# Side-chain changes in a minibinder against Burkholderiaceae MutS

The binder covered a patch of the DNA mismatch repair protein MutS made of two helical stretches and a loop, where charged side chains lay alongside histidines and an exposed phenylalanine.

Target sequence: MNYSYECSVCGNARPVTGECPFCNTLIAPLAHSDTDVINLELDGPTSEEALDQLTHYIRAASEAQIRALVVIHGYGSSGKGGNIRKKVREALEHNFFADRVSEYYHGEDLRHQSDLYRDVIKRRPGLKKHFKLFKEGNAGITLLMMHSLS

Starting binder, 93 residues: MKRFRRKGRRRNKKSLAFWYKFFEEKGFKLGMKAVKSIEEEGEIPLEEALALYRELREKYSKSEALSYIASLFIALLEDEEGFEEFEEEVERR

The predicted pose of the binder on its target:
């Protein structure tokens, strides 16, 4: 069982988004880690639905004090994956999430031997547990660095 | 009359087009108007920003509506301090 988030009111494990399914609170849960992963391809959404899902997730993750978020959007080999990637990256390019996301990196640039990869791991060591997602560059993901508490 | 003027010198046509399309797709007429005001005048009046906030609140929570407006202030006006002033005005009301 995954206990990445704990309800701050009733203590049950819960998703980061939405109200607590056990006590219905809208208060943000407590995160057990400062990094997280969201897979936007689950359940076959349109690119618009995926962006809406990401939008809500970013706000919820920010309120739960997540510092880095790995976004899995795919890159086109599985049907609609390329459209989700395009929509997400266009939104980031136009600062759609600028209130909560300070920096973002394309996964294909995060090769393990790159200075960029080493820098992001140094700044967010919790990303080490997601090592397998980065591969030797992964065009199917985008890394979001969330604003610090300042 | 309070106005929030663009602080940056660049006119980012791609970002303006992106945000206009975003509001158009979601049906936020006052969002489209706000993007046009920023594009054409380099500013948005406080009353227009408040009206947009109220339009967003028809669909979004207070926190969500303010987040969209914060992103607009940062992306299109390059004026994070202006957003803080706007947020204070919303809290007074």
């Amino acid at each position: 069982m995954n206990y990445s988030y704990e309800c701050s009111v009733c203590g049950n494990a819960r998703p980061v988004t939405g109200e607590c399914p056990f006590c219905n609170t809208l208060i943000a849960p407590l995160a057990h880690s400062d990094t997280d992963v969201i897979n936007l391809e689950l359940d076959g959404p349109t690119s618009e639905e995926a962006l809406d899902q990401l939008t809500h997730y970013i706000r919820a993750a920010s309120e739960a004090q997540i510092r880095a978020l790995v976004v899995i959007h795919g890159y086109g080999s599985s049907g609609k994956g390329g459209n989700i990637r395009k929509k997400v990256r266009e939104a980031l390019e136009h600062n759609f999430f600028a209130d909560r996301v300070s920096e973002y990196y394309h996964g294909e640039d995060l090769r393990h031997q790159s200075d960029l990869y080493r820098d992001v791991i140094k700044r967010r060591p919790g990303l080490k547990k997601h090592f397998k997602l980065f591969k030797e560059g992964n065009a199917g993901i985008t890394l979001l660095m969330m604003h610090s508490l300042s | 009359m309070k106005r929030f003027r663009r602080k940056g010198r660049r006119r980012n046509k791609k970002s303006l087009a992106f945000w206009y399309k975003f509001f158009e797709e979601k049906g936020f007429k006052l969002g489209m108007k706000a993007v046009k005001s920023i594009e054409e005048e380099g500013e948005i009046p406080l009353e227009e920003a408040l009206a947009l906030y109220r339009e967003l609140r028809e669909k979004y929570s207070k926190s969500e509506a303010l987040s969209y407006i914060a992103s607009l202030f940062i992306a299109l006006l390059e004026d994070e301090e202006g957003f803080e002033e706007f947020e204070e005005e919303v809290e007074r009301r």

The target's helices contributed E48 to R59 and K87 to H94, and its loop ran from N95 to R100. The binder faced them with helices 1 and 4. All structures and effects on binding here were computed, not measured. Each trial changed the best design so far, called the reference.

## Trial 1: K62R

Following K62R, the binder was predicted to bind more tightly, and this variant became the reference. Neither lysine nor arginine at this helix 4 position kept in contact with the target. Elsewhere, binder S71 gained a hydrogen bond to the backbone of target D99 and binder A75 met target N95, while binder S15 lost its backbone hydrogen bond to target H94. Any benefit was presumably indirect.

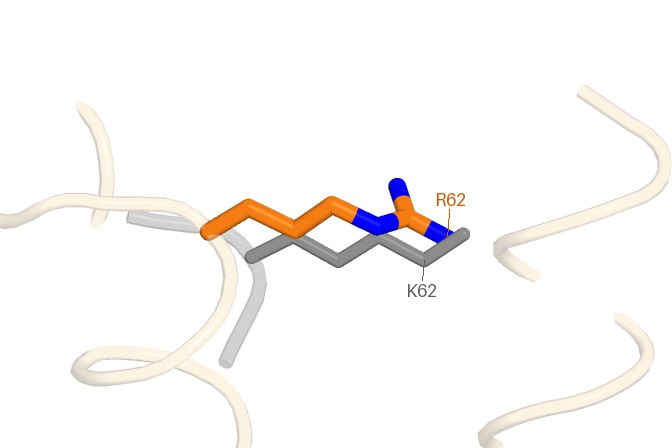
Binder change K62R, with no target residue near enough to draw; close-ups show old side chains in gray, new ones in orange and target residues in blue. Only one of the repeated predictions is pictured each time, with dashes for its possible hydrogen bonds; the discussion ignores those that don't recur across predictions.

## Trial 2: K21S/L30F

The computed verdict on K21S/L30F was stabilizing for binding, and both changes were kept. Position 21 in helix 1 and position 30 in helix 2 had no lasting contact with the target before or after. The contacts did not explain the gain, and neither change was tested alone.

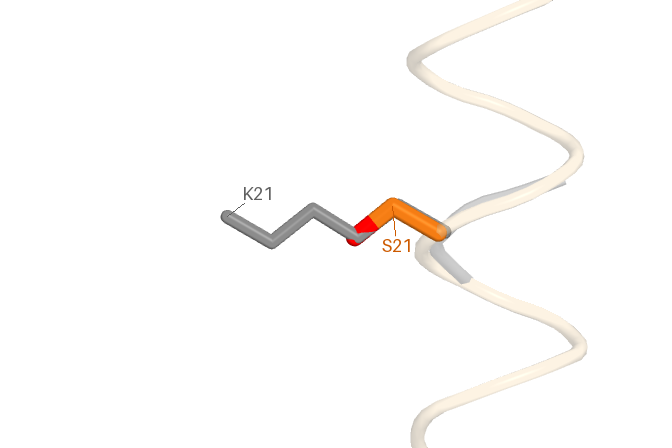
Binder change K21S, with no target residue close enough to appear.

## Trial 3: E64Q

For E64Q, binding was expected to be weaker than the reference's, so glutamate stayed. Binder E64, in helix 4, had hydrogen-bonded to target H56 and rested against R59. Glutamine only grazed them, and a new hydrogen bond from binder S63 to target E63 did not compensate. The two side chains are similar in size, which suggested that negative charge mattered beside this histidine and arginine.

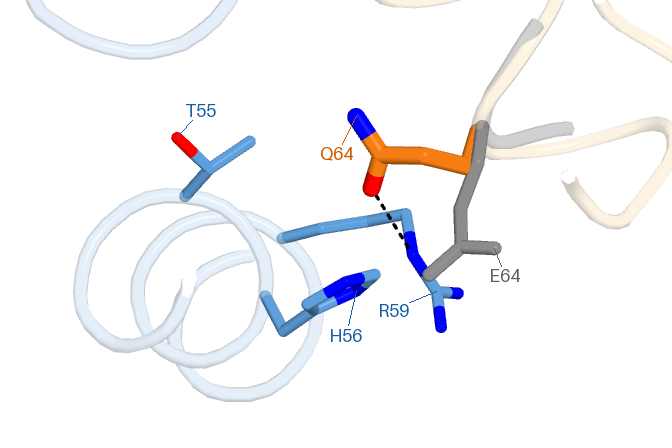
Binder change E64Q beside target T55, H56 and R59.

## Trial 4: F22L/E25Q

F22L/E25Q probably left the binder binding far less tightly, and it was dropped. In the reference's helix 1, F22 lay against target F96, while E25 sat near the like charge of target E48. The variant could not be placed reliably on the target. Removing a repulsion would ordinarily help, so losing the aromatic ring was the more plausible culprit, though the pair did not isolate it.

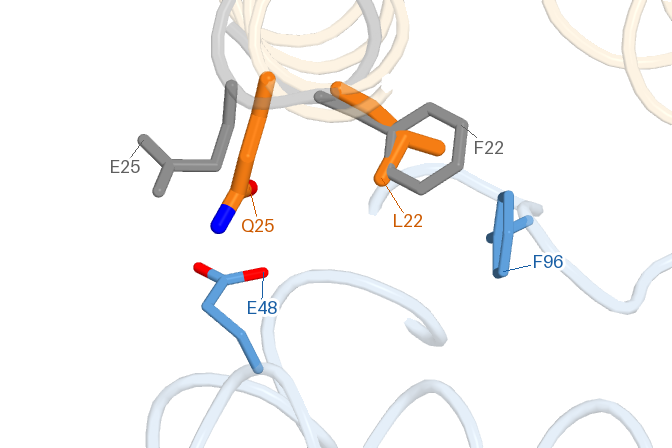
Binder changes F22L/E25Q with target E48 and F96.

## Trial 5: S15T

Against the reference, S15T was predicted to make a better binder, and it was carried forward. Like serine, threonine at this helix 1 position touched target H94 and hydrogen-bonded to it. On helix 4, binder S67 and Y68 also gained contact with target R59. Threonine keeps the hydroxyl and adds a methyl group, which may have steadied its fit against the histidine.

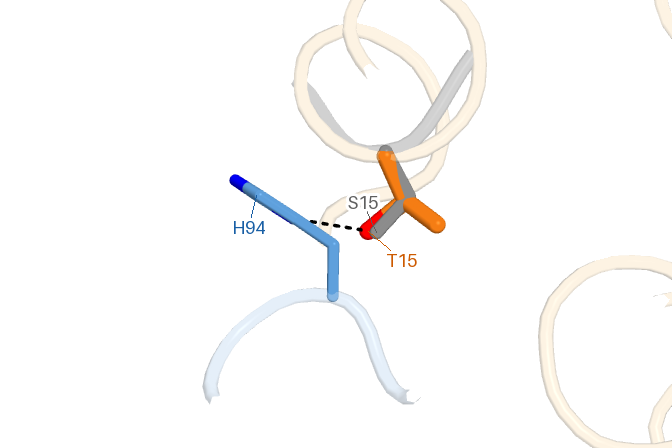
Binder change S15T next to target H94.

## Trial 6: F18Y/D79S

With F18Y/D79S, the modelled binding became tighter, and the pair joined the reference. Tyrosine in helix 1 covered the same target residues as phenylalanine had: E90, A91, H94 and F96. Binder loop position 79 stayed clear of the target in both forms. A hydroxyl might suit the partly polar rim around the ring, but no new contact showed this, and the credit could not be divided.

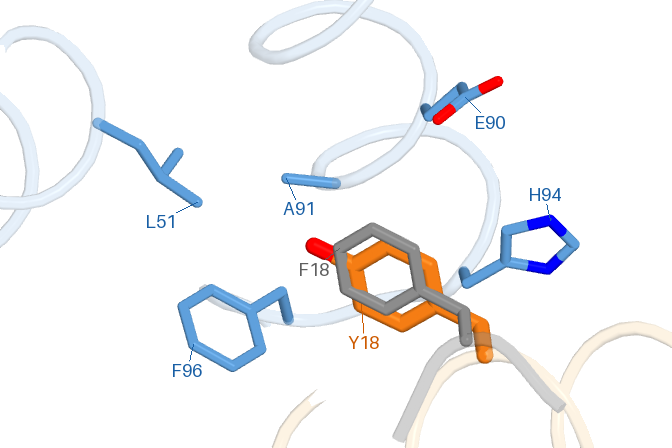
Binder change F18Y among target L51, E90, A91, H94 and F96.

## Trial 7: K2R/W19Y

K2R/W19Y was computed to be strongly destabilizing for binding and was rejected. Binder position 2, in a loop, engaged the target with neither side chain. In helix 1, W19 had leaned on target F96 and hydrogen-bonded to the backbone of H94, and tyrosine kept only the F96 contact. Binder S71 also lost its bonds to the backbone of target A98 and D99. Suspicion therefore fell on position 19.

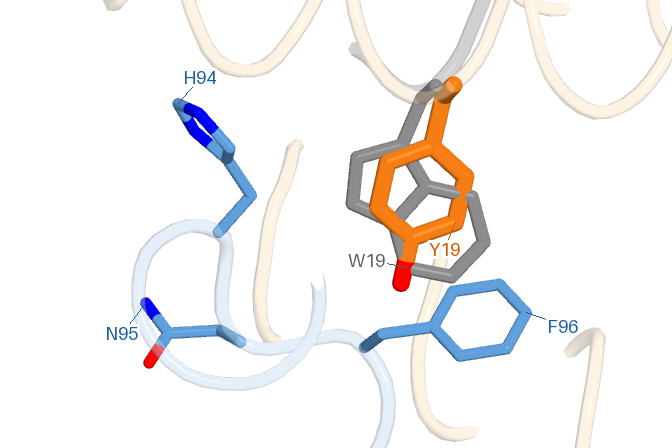
Binder change W19Y with target H94, N95 and F96.

## Trial 8: W19F/Y68I

Expected binding for W19F/Y68I was much weaker, leaving the reference unchanged. Phenylalanine still touched target F96 but had no donor for the H94 backbone. In helix 4, isoleucine kept the tyrosine's contact with F96 but lost target R59, and binder A75 left target N95. New contacts from binder Y60 and E64 to target H56, and from binder S71 to F96, did not make up the difference. Either change could have been costly.

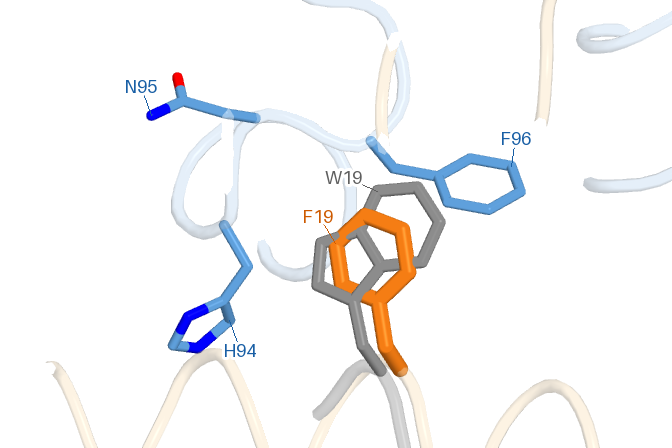
Binder change W19F near target H94, N95 and F96.

## Trial 9: E64I/S71Y

In all likelihood, E64I/S71Y greatly loosened the predicted binding, so neither change was kept. No dependable bound arrangement emerged. In the reference, binder S71 hydrogen-bonded to the backbone of target F96, A98 and D99, and to the D99 side chain. Tyrosine was probably too bulky for that niche, while isoleucine could not replace E64's hydrogen bond to target H56. Their separate effects remained unknown.

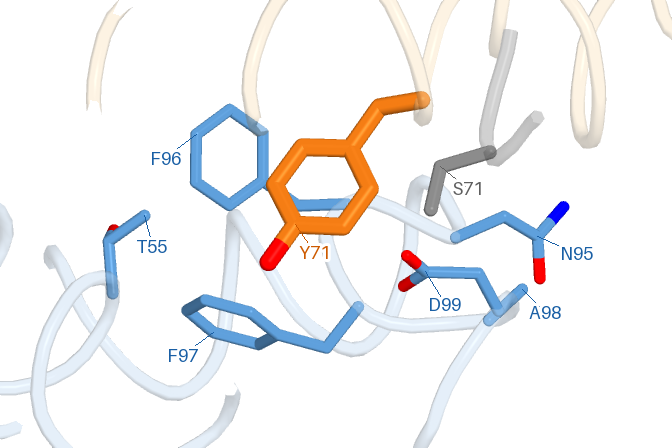
Binder change S71Y with target T55 and loop residues N95 to D99.

## Trial 10: K26R

K26R was predicted to give a far poorer binder, and lysine was retained. From helix 1, K26 formed salt bridges with target E48 and D52, whereas arginine paired only with D52. The charge was unchanged, so the broad, flat guanidinium group may have fitted this acidic spot less well than lysine's compact tip.

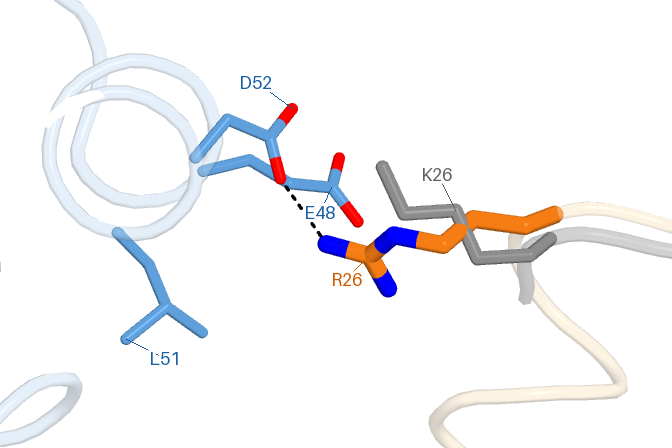
Binder change K26R facing target E48, L51 and D52.

## Trial 11: W19Y

After W19Y alone, the binder was modelled as binding much less tightly, and tryptophan stayed. The losses matched trial 7: the hydrogen bond to the target H94 backbone went, as did binder S71's bonds to the A98 and D99 backbone. K2R was thus not needed for the decline. Tyrosine and phenylalanine both still reached target F96, which suggested that tryptophan's value lay in its larger ring and well-placed NH.

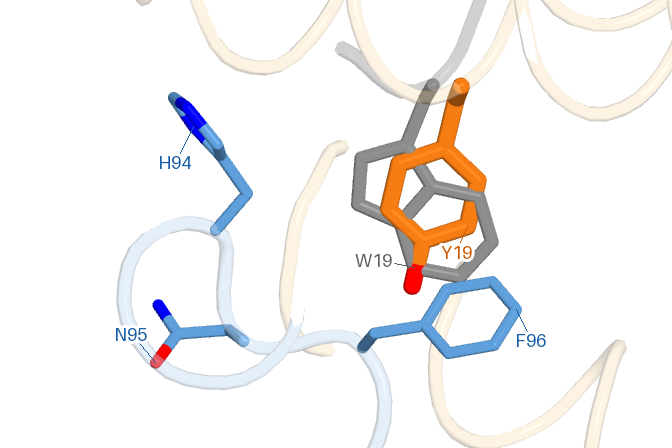
Binder change W19Y alongside target H94, N95 and F96.

## Trial 12: Y18N

The prediction for Y18N was sharply destabilizing for binding, and it was discarded. The binder no longer had a well-defined position on the target. Short, polar asparagine presumably could not cover the surface across target E90, A91, H94 and F96 that either aromatic ring had spanned.

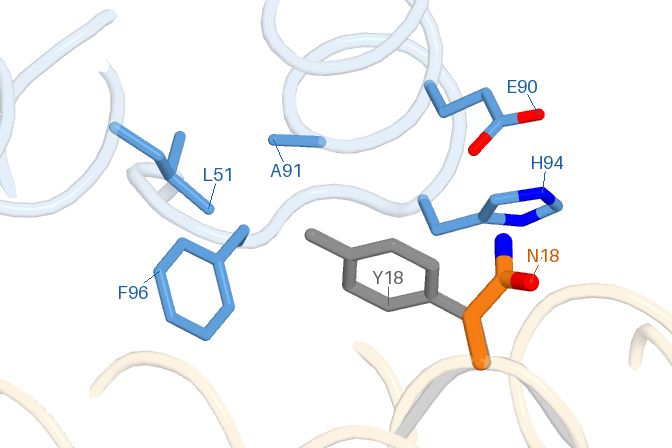
Binder change Y18N, laid onto the earlier design's pose, with target L51, E90, A91, H94 and F96.

## Trial 13: T15S/Y18F

For T15S/Y18F, expected binding fell far below the reference's, so T15 and Y18 remained. Both restored starting residues kept the same target partners, and the contacts offered no explanation. The result agreed with trials 5 and 6 in favoring the added methyl and hydroxyl together, without showing how much each contributed.

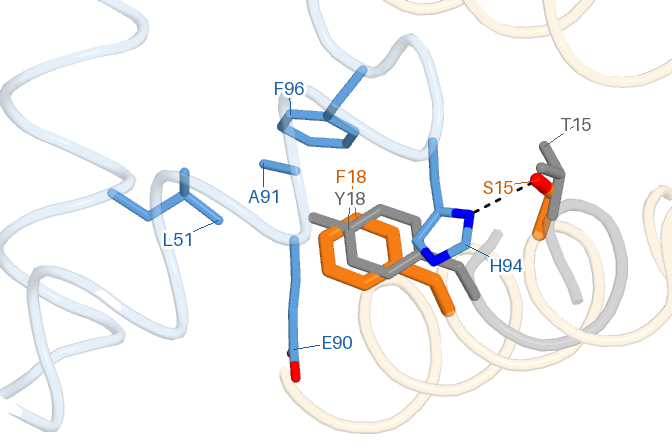
Binder changes T15S/Y18F with target L51, E90, A91, H94 and F96.

## Trial 14: F22W/I74L

F22W/I74L most likely left the binder with a much weaker hold, and it was not adopted. Binder F22 had met target F96, and I74 in helix 4 had rested on target A98 and D99. The variant's placement was too uncertain to read contacts from. Tryptophan's bulk or leucine's different branching could have disturbed the fit.

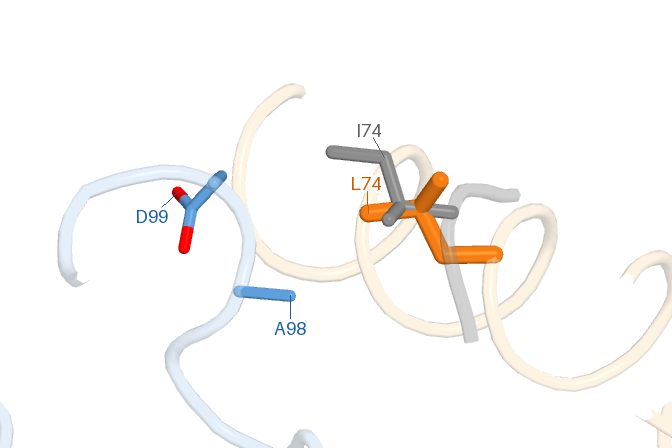
Binder change I74L by target A98 and D99.

## Trial 15: S67H

Relative to the reference, S67H gave a much poorer predicted binder and was set aside. Serine in helix 4 had hydrogen-bonded to target R59 and D99. Histidine touched both, kept the D99 bond and added one to target R100, but lost the bond to R59. Reaching further did not pay, perhaps because the ring crowded a space suited to a small hydroxyl.

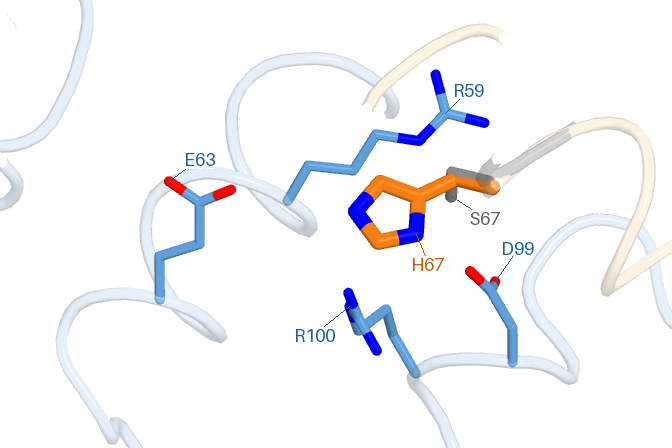
Binder change S67H among target R59, E63, D99 and R100.

## Trial 16: F22M

Following F22M, predicted binding was weaker, and phenylalanine stayed. Methionine still contacted target F96, though binder K26 lost its salt bridge to target E48. A flexible chain probably matched F96 less well than a flat ring of the right size, consistent with the earlier variants carrying leucine or tryptophan here.

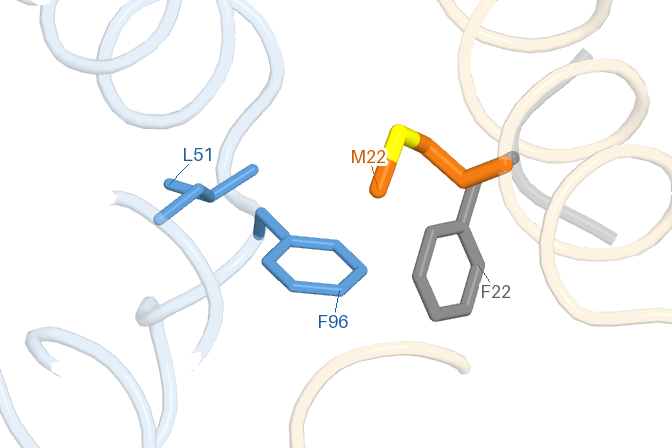
Binder change F22M near target L51 and F96.

## Trial 17: I74L

I74L alone was computed to be about neutral for binding, and the reference stood. Leucine kept the contacts with target A98 and D99, and both it and binder E80 reached target L149. This tolerance pointed to F22W as the main problem in trial 14. Binder K26 again lost target E48, so that missing salt bridge may not fully explain the K26R result.

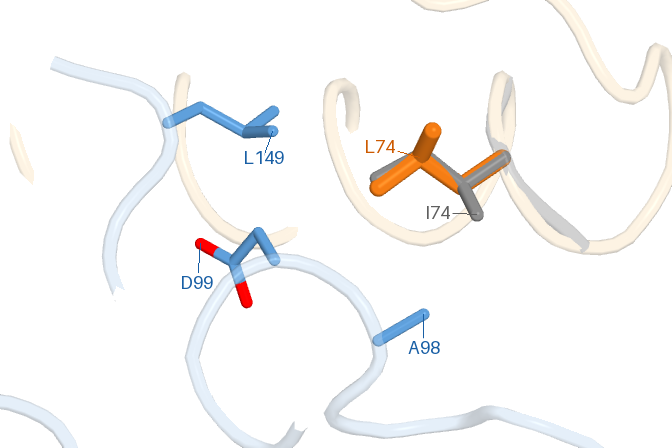
Binder change I74L with target A98, D99 and L149.

## The best design and what the target wants

The best design came from trial 6 and carried S15T/F18Y/K21S/L30F/K62R/D79S. Its interface was modelled with confidence, and its predicted binding was far better than the starting binder's.

Final binder: MKRFRRKGRRRNKKTLAYWYSFFEEKGFKFGMKAVKSIEEEGEIPLEEALALYRELREKYSRSEALSYIASLFIALLESEEGFEEFEEEVERR

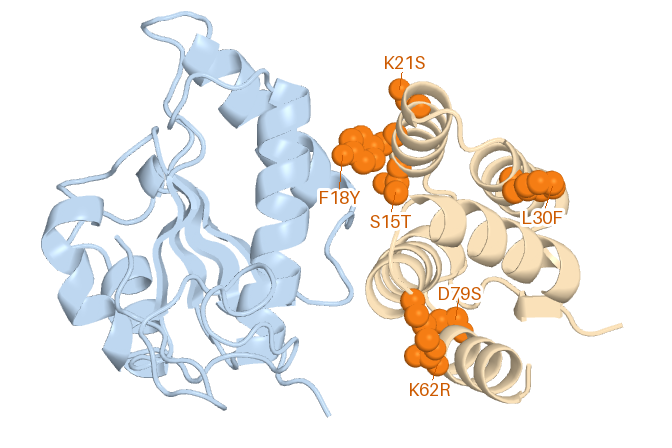
The final complex, with the target in pale blue, the binder in pale orange and side chains differing from the start as orange spheres.

The predictions favored an aromatic cluster around target H94 and F96. On binder helix 1, that meant a ring at 18, tryptophan at 19 to bond with the H94 backbone, and phenylalanine at 22. Threonine was preferred at 15 beside target H94, and lysine at 26 opposite target E48 and D52.

On helix 4, they favored a negative charge at 64 near target H56 and R59, and small hydroxyl side chains at 67 and 71 beside target D99. Binder Y68 spanned target R59 and F96, although neither it nor S71 was changed alone. Position 74 accepted isoleucine or leucine.

The changes to avoid, by these predictions, were shrinking the aromatics, enlarging F22 or the serines at 67 and 71, neutralizing E64, and assuming that arginine could stand in for K26.